The target is a bacterial DUF4825 domain-containing protein.

Target sequence: MKKSAIAAFLLVMLSGCMSDSQAGTLFEYEGTLIGNNSDVLAIVNGIENGSSVEEIELHTKEKPYGLTIHYADVPDGKVERWTRENAGRLFTLIDNVEDVDMVIASETYAYSRKEMEKELGKSFDEVTTVDQWKEVQEWIN

Starting nanobody, numbered sequentially along the chain: QVQLQESGGGLVQAGGSLRLSCAASGSTLISLEVGWYRQAPGKQREFVAISFLGTIIIAGSVKGRFTISRDNAKNTVYLQMNSLEPEDTAVYYCNVKPGGRDYWGQGTQVTVSA

Structure prediction before any mutation:
């Protein structure tokens, strides 16, 4: 029974790792600070629906720092899910962003690092390896 | 050997508008990250706006007032600045990063009077 549970767990983890085609490449940006405009752009373009991004606002004059991403038209389906997954990825890769807003068709999907970490019982700063990075989607679902 | 020349700065009253230009030579801007930065006396240079591959990054403090644009035929990038405030007073610099290496113009002074 323990061996069967371990095998099922390993299959789930491998499945999660294989579903993120950008996991290894994007993780090279782990530790990005929001003031690094080029790295922030690369991250935002590399996560879900990144090719639909038209504009990024960086709110860095005063803490808490924020990031607002404006998307072109994307399908309505599963918007809460993919925006939440994107927020988790952004909080993992960008160390000093506290608030992420994703604007789609005049709707705003807002995420707080502190709120998400509280819900998860984990800090995104704990992600320091590619294997942990590949598990982020499982954390936030 | 990219060379950048900014122009269009000047003195303007609060609430006014200016349009900055940055003409490039030695490289096409089409595929490059191009941006505007500014530096007030005694402060660090700060990001204003970037354009790269159809995506714009903009500082939240100027969102809704400033617009970056390109004219690829003239190899020129612009910063349209509306609703100017005294806090926008700075030297404005154009920047491009071919191959990760920064190239800067000499800057153009923008002064916004109360």
């Amino acid at each position: 029974m323990k061996k069967s549970a371990i095998a099922a767990f390993l299959l789930v983890m491998l499945s999660g790792c294989m579903s993120d085609s950008q996991a290894g490449t994007l993780f090279e940006y782990e530790g990005t600070l929001i003031g690094n405009n080029s790295d922030v752009l690369a991250i935002v373009n590399g996560i879900e629906n990144g090719s639909s991004v038209e504009e990024i606002e960086l709110h860095t004059k005063e803490k808490p720092y924020g990031l607002t991403i404006h998307y072109a038209d994307v399908p309505d389906g599963k918007v809460e899910r993919w925006t939440r997954e994107n927020a988790g990825r952004l909080f993992t890769l960008i160390d000093n962003v506290e608030d992420v807003d994703m604007v789609i068709a005049s709707e705003t999907y807002a995420y707080s690092r502190k709120e998400m970490e509280k819900e998860l019982g984990k800090s995104f700063d704990e992600v320091t390896t590619v294997d942990q990075w590949k598990e982020v989607q499982e954390w936030i679902n | 050997q990219v060379q950048l020349q900014e122009s269009g700065g000047g003195l303007v009253q609060a609430g006014g508008s200016l349009r900055l230009s940055c003409a490039a030579s030695g490289s096409t801007l089409i595929s490059l990250e191009v941006g505007w930065y500014r530096q007030a006396p005694g402060k660090q240079r700060e990001f204003v706006a970037i354009s790269f591959l159809g995506t714009i990054i903009i500082a939240g403090s100027v969102k809704g007032r400033f617009t970056i644009s390109r004219d690829n035929a003239k190899n020129t990038v612009y910063l349209q600045m509306n609703s100017l405030e005294p806090e926008d007073t700075a030297v404005y610099y154009c920047n491009v990063k071919p191959g990760g290496r920064d190239y800067w113009g000499q800057g153009t002074q923008v002064t916004v009077s109360a």

All structures and outcomes here were predicted by a model rather than measured, and real binding may differ.

## Round 1

F52S and I58L altered CDR2, where Phe52 rested on target Leu41, and Ile58 lay against target Glu55 and Glu57 while pairing backbones with the target's strand. The variant ranked lower than the start. Leu58 kept the pairing but lost Glu57, and Ser52 only grazed Leu41, so thinner packing probably explained the drop.

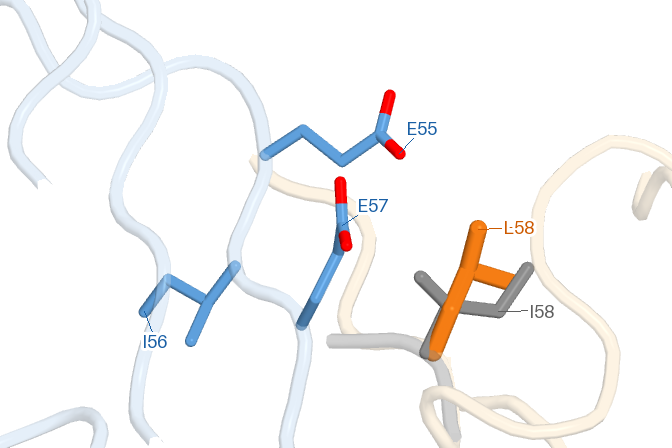
I58L beside target Glu55, Ile56 and Glu57, with the old side chain gray, the new orange and the target blue. The close-ups each come from a single predicted structure, whose polar contacts are dashed; the text goes by what most predictions agree on, which may be fewer bonds.

## Round 2

E33T in CDR1 came with I50N, T55V and I56N in CDR2. Glu33 had hydrogen-bonded to target Ser38 and Ile50 had touched target Asn37, while Thr55 and binder Ile56 lined the target's strand. This design ranked far lower, with no reliable pose. Valine lacks threonine's hydroxyl and asparagine suits strands poorly, but no single cause could be isolated.

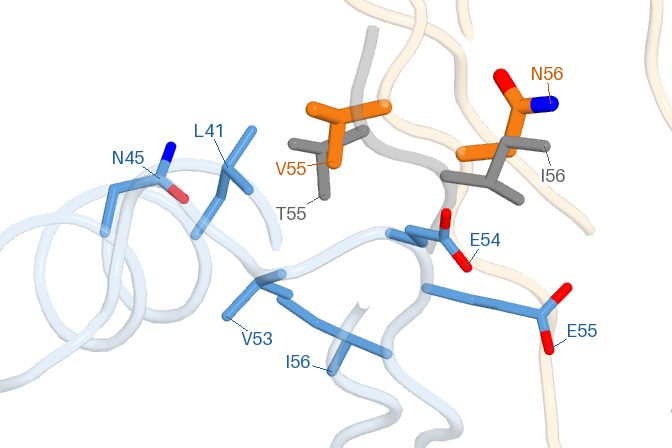
T55V and I56N, overlaid on the earlier pose, near target Leu41 and Val53 to Ile56.

## Round 3

E33D, I56L and I57Y were joined by K97Y in CDR3. Besides Glu33 and Ile56, these replaced Ile57, nestled among target Asn37, Leu41, Ile56 and Leu58, and Lys97, which brushed target Ser38. The set was expected to hurt badly. No convincing complex emerged, perhaps because tyrosine crowded the pocket.

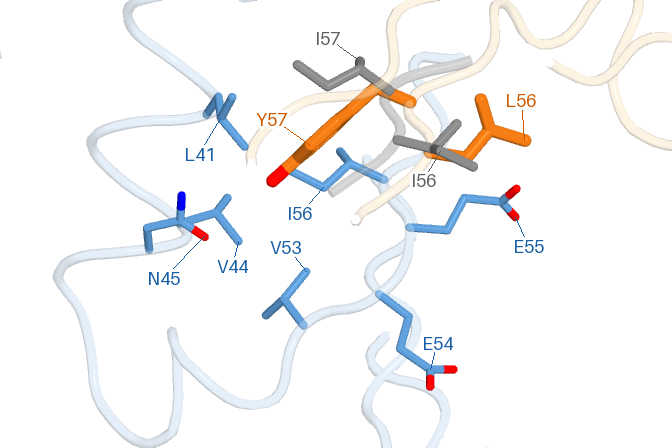
I57Y and I56L, overlaid on the earlier pose, near target Leu41, Val44 and Glu55.

## Round 4

E33Y and I58W put aromatics where the binder had met target Ser38, Glu55 and Glu57. The ranking fell sharply and the docking became uncertain. Either ring may have been too bulky.

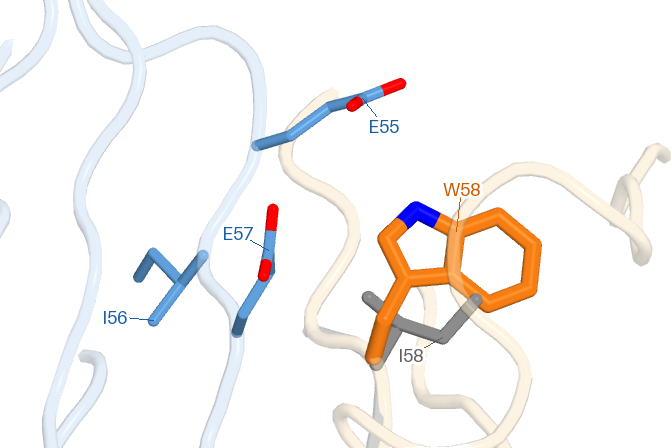
I58W beside target Glu55, Ile56 and Glu57.

## Round 5

T28S, I57M, K97L and P98K spanned all three CDRs. Ile57 filled the pocket and Lys97 skimmed target Ser38, whereas Thr28 and Pro98 had no lasting contact. The variant ranked much lower, and without a dependable pose the cause remained unclear.

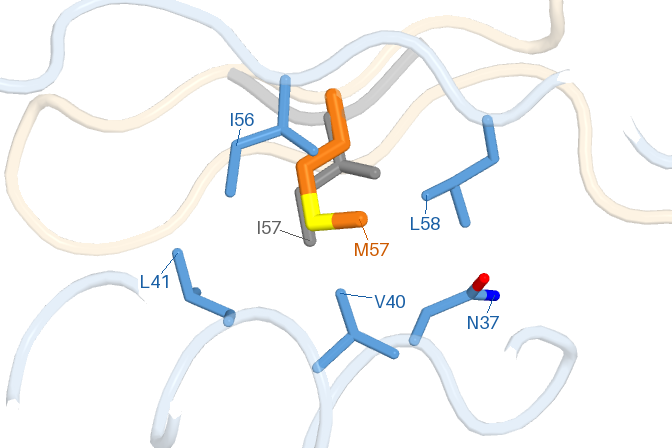
I57M, overlaid on the earlier pose, among target Asn37, Val40, Leu41, Ile56 and Leu58.

## Round 6

Next came L29I, F52Y, G54K and P98K. Phe52 covered target Leu41, Gly54 in CDR2 grazed target Glu54, and Leu29 in CDR1 and Pro98 stood clear. The design ranked higher and became the incumbent. Tyr52 still covered Leu41, Lys54 brushed target Val53 and Glu54, and Ile57 lost target Asn37. Added positive charge might have suited the acidic strand, though the contacts offered no clear explanation.

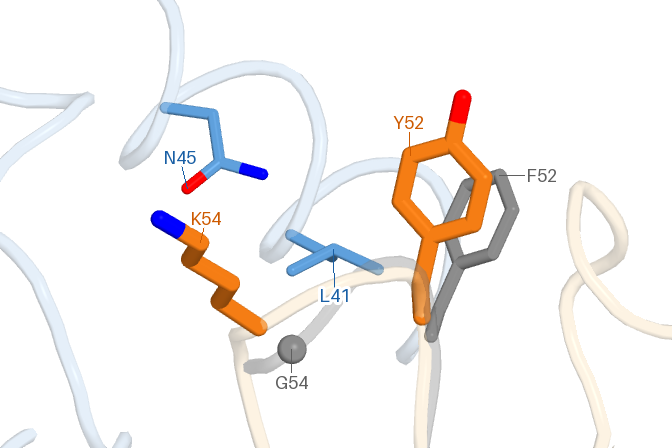
F52Y and G54K with target Leu41 and Asn45.

## Round 7

V34A in CDR1 and D102H in CDR3 replaced residues with no steady target contact. Together they were expected to help, and both were carried forward. His102 just reached target Ser38. Glu33 gained packing on target Leu41, framework Tyr37 hydrogen-bonded to target Asn37, and Ile57 traded Leu41 for Asn37, which Ile50 released. The benefit may have come indirectly, through reseating against the helix.

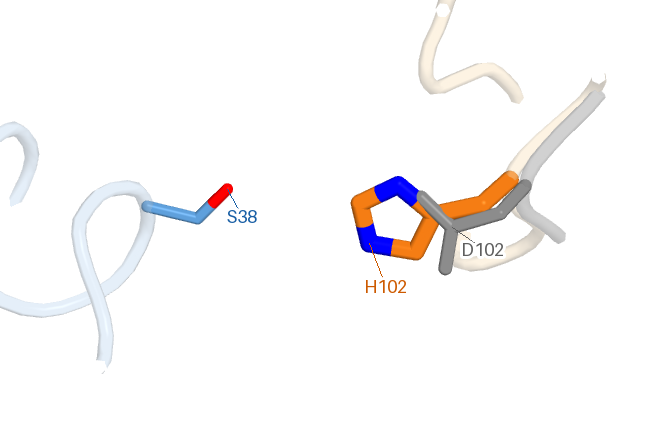
D102H near target Ser38.

## Round 8

I56Y and I57F enlarged adjacent CDR2 residues. Binder Ile56 paired with the strand and leaned on target Glu55, while Ile57 touched target Asn37, Val40, Ile56 and Leu58. The pair ranked far below the incumbent. Phe57 added Leu41, but Tyr56 lost Glu55, and binder Tyr37 and Phe47 lost Asn37. Despite new hydrogen bonds to target Ser38, the rings probably disturbed the fit.

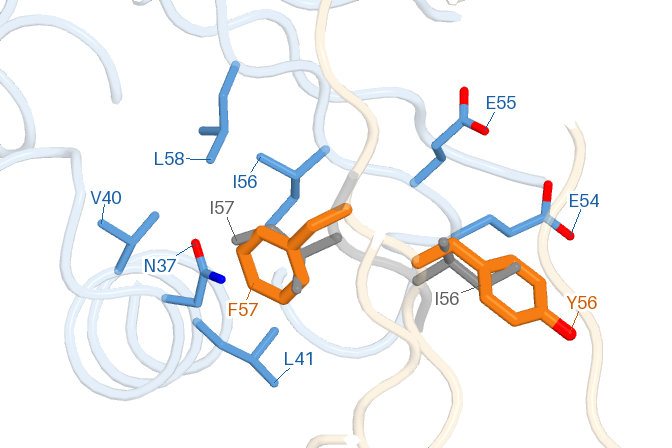
I57F and I56Y with target Asn37, Val40, Leu41 and Glu54 to Ile56.

## Round 9

T55M and I57N replaced the pocket isoleucine and Thr55, which packed on target Leu41 and Ile56 and hydrogen-bonded to the Val53 backbone. A large drop in rank followed, with no settled pose. Methionine could not supply that side-chain bond, and asparagine likely suited the greasy pocket poorly.

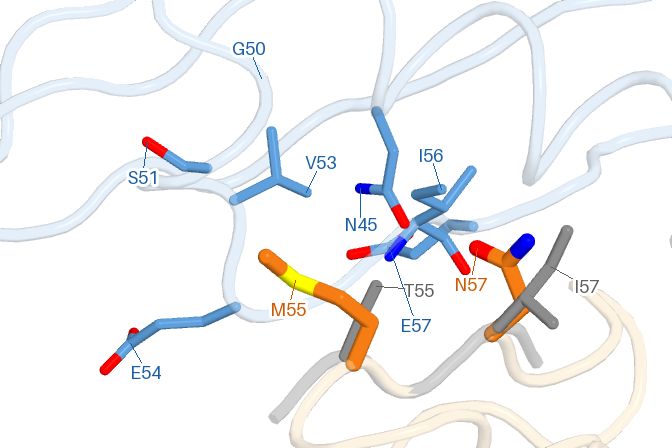
T55M and I57N, overlaid on the earlier pose, near target Asn45, Val53 and Ile56.

## Round 10

K54Y replaced a lysine skimming target Val53 and Glu54, and G100D a CDR3 glycine away from the interface. They were expected to hurt considerably. Their contacts stayed the same, and Ile50 and Ile57 even gained packing, leaving the loss unexplained. A more negative charge or a strained loop was possible.

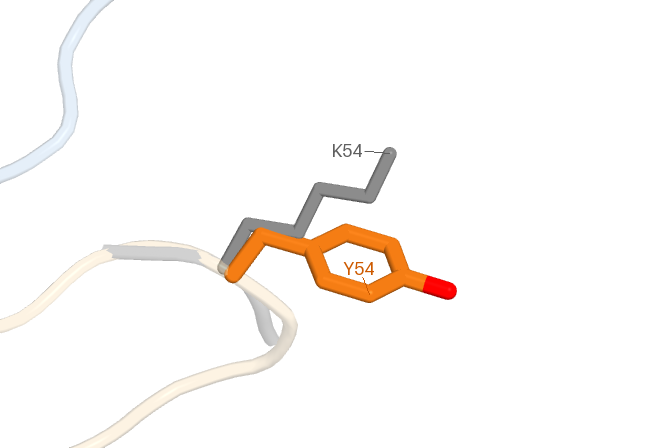
K54Y, with no target residue close enough to draw.

## Round 11

I56L, I58P and A59V altered both strand-pairing isoleucines and Ala59, a CDR2 residue lightly touching target Leu58. The design ranked far lower and could not be placed reliably. Proline has no amide hydrogen to donate, so it probably broke the pairing.

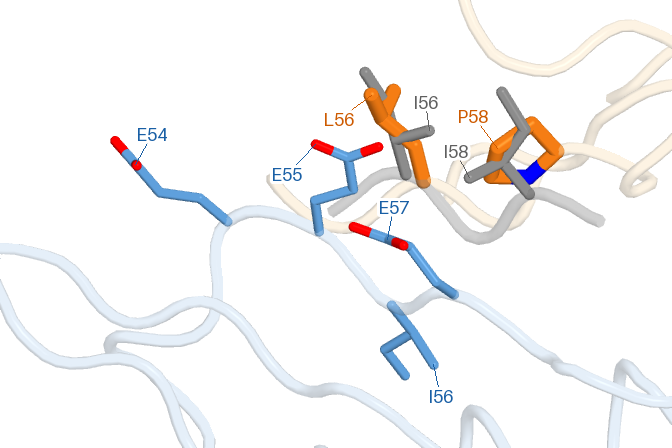
I58P and I56L along target Glu54 to Glu57.

## Round 12

I57M and K97L returned, now with G99D. Ile57 sat in the pocket, Lys97 grazed target Ser38, and Gly99 in CDR3 had no stable contact. This combination ranked higher and took over as incumbent. Met57 kept isoleucine's partners and added target Leu41, and Thr55 gained a hydrogen bond to target Asn45. Leu97 and Asp99 added no contacts. Flexible methionine plausibly filled the pocket better, though round 5 showed that the accompanying residues mattered.

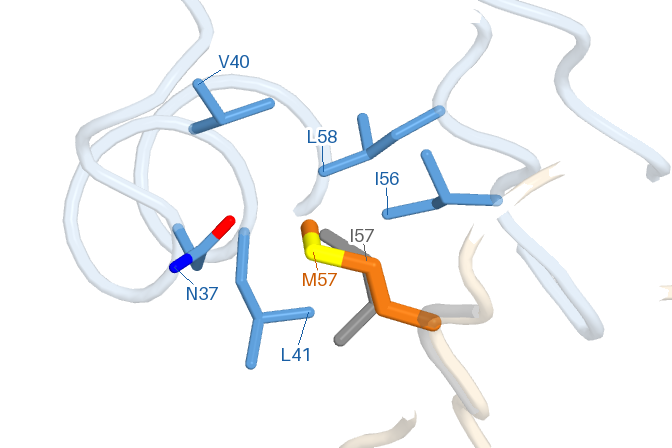
I57M among target Asn37, Val40, Leu41, Ile56 and Leu58.

## Round 13

E33K, T55W, I58V and H102Y replaced Glu33 and His102, which faced the target helix at Ser38, and Thr55 and Ile58, which lined the strand. The ranking dropped steeply. The binder docked elsewhere, with Lys33 salt-bridged to target Glu30 and Asp95, Trp55 on target Asn96, and Val58 out of contact. Charge reversal and added bulk may have disfavored the original site.

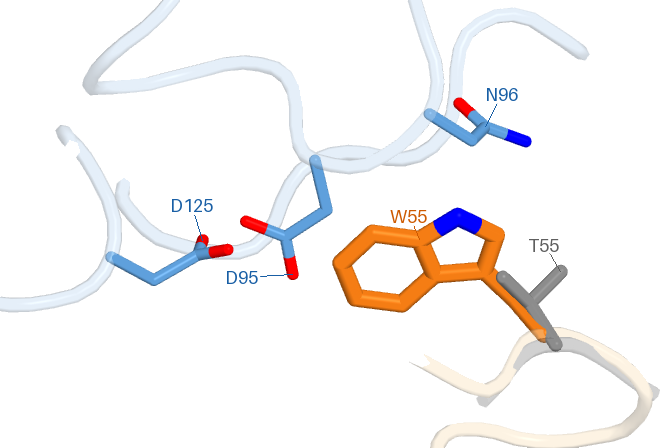
T55W near target Asp95, Asn96 and Asp125, with the old binder laid onto the new pose.

## Round 14

I50S, T55D, I58P and L97I combined changes at Thr55 and Ile58, both against the strand, with changes at residues only skimming the helix. The variant ranked far lower, lacking a credible pose. Proline again likely disrupted pairing, and aspartate could not donate a hydrogen bond as threonine's hydroxyl could.

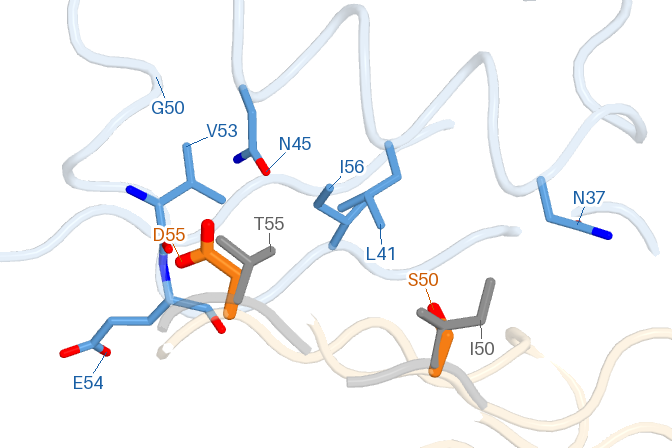
T55D and I50S, overlaid on the earlier pose, near target Asn37, Leu41, Asn45 and Val53.

## Round 15

Y52W, T55S, I56R and I58Y reworked Tyr52, on target Leu41, and the CDR2 residues along the strand. They were expected to hurt. Trp52 added target Ala7, Leu10 and Asn45, and Arg56 formed a salt bridge with target Glu55. Ser55 kept its hydrogen bonds but lost its packing, and Tyr58 lost target Glu57. Those losses may have outweighed the gains.

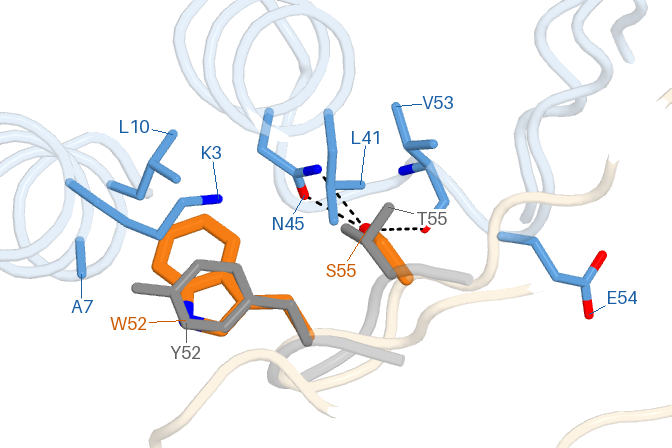
T55S and Y52W near target Ala7, Leu10, Leu41 and Asn45, with the old binder laid onto the new pose.

## Round 16

I50V and I58V trimmed Ile50, loosely touching target Asn37 and Leu41, and Ile58, lying on target Glu55 and Glu57. The ranking was essentially unchanged, and the incumbent stayed. Val58 lost Glu55 but retained Glu57 and the pairing, probably because β-branched side chains suit strands.

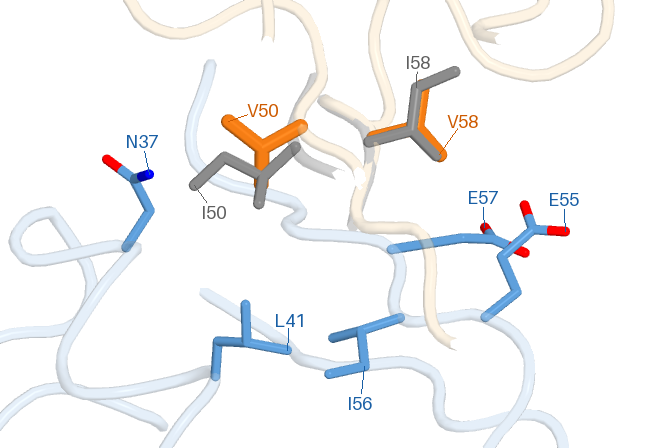
I58V and I50V with target Asn37, Leu41 and Glu55 to Glu57.

## Round 17

I30E and S31N in CDR1 accompanied D99E and R101V in CDR3, all at positions without steady target contact. The variant ranked level with the incumbent and was not kept. The new residues also stayed clear, which likely explained the tie.

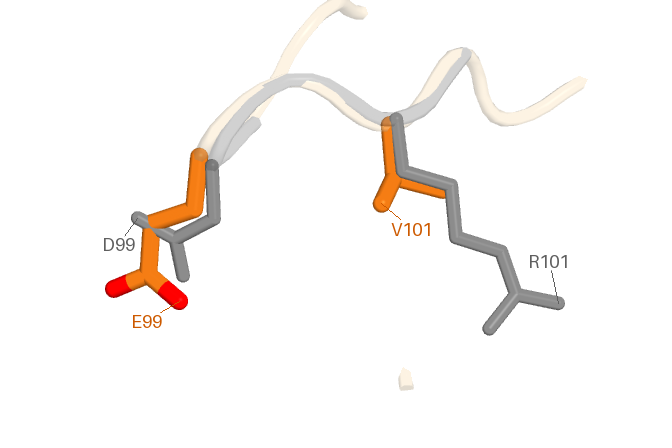
D99E and R101V, with the old binder laid onto the new pose and no target residue close enough to draw.

## What the predictions favor

The best design came from round 12 and ranked far above the start, with a confidently predicted interface. It carried L29I, V34A, F52Y, G54K, I57M, K97L, P98K, G99D and D102H.

Final sequence: QVQLQESGGGLVQAGGSLRLSCAASGSTIISLEAGWYRQAPGKQREFVAISYLKTIMIAGSVKGRFTISRDNAKNTVYLQMNSLEPEDTAVYYCNVLKDGRHYWGQGTQVTVSA

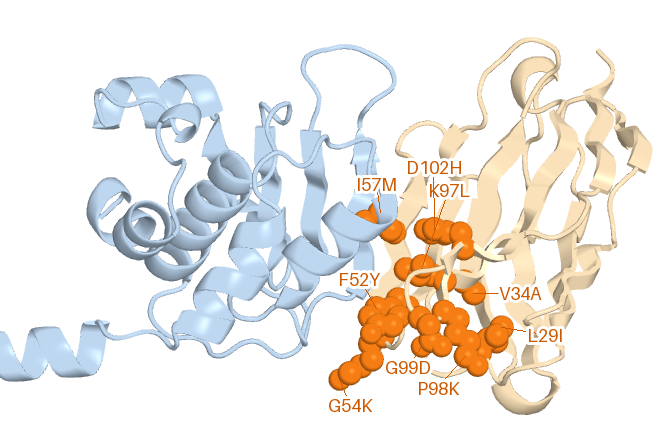
The final complex, with the target pale blue, the binder pale orange and changed side chains as orange spheres.

The predictions favored a binder that paired with the target's strand and covered the neighboring helix. Binder Ile56, Ile58 and framework Gly60 supplied backbone bonds to target Glu54, Ile56 and Leu58, with isoleucine or valine suiting position 58. In the framework, Lys63 salt-bridged target Glu55 and Glu57, and Phe47 covered target Asn37 and Leu58.

The pocket between helix and strand favored a nonpolar, nonaromatic residue at binder position 57, methionine in the best design. Thr55 offered both a hydroxyl for target Asn45 and Val53 and a methyl for packing. An aromatic at 52 covered target Leu41, and Glu33 bonded to target Ser38.

Designs that replaced Glu33, Thr55 or Ile56, put proline or an aromatic at 58, or put asparagine or an aromatic at 57 all ranked lower. Those changes always came in groups, so they are best avoided, though none was shown to hurt alone.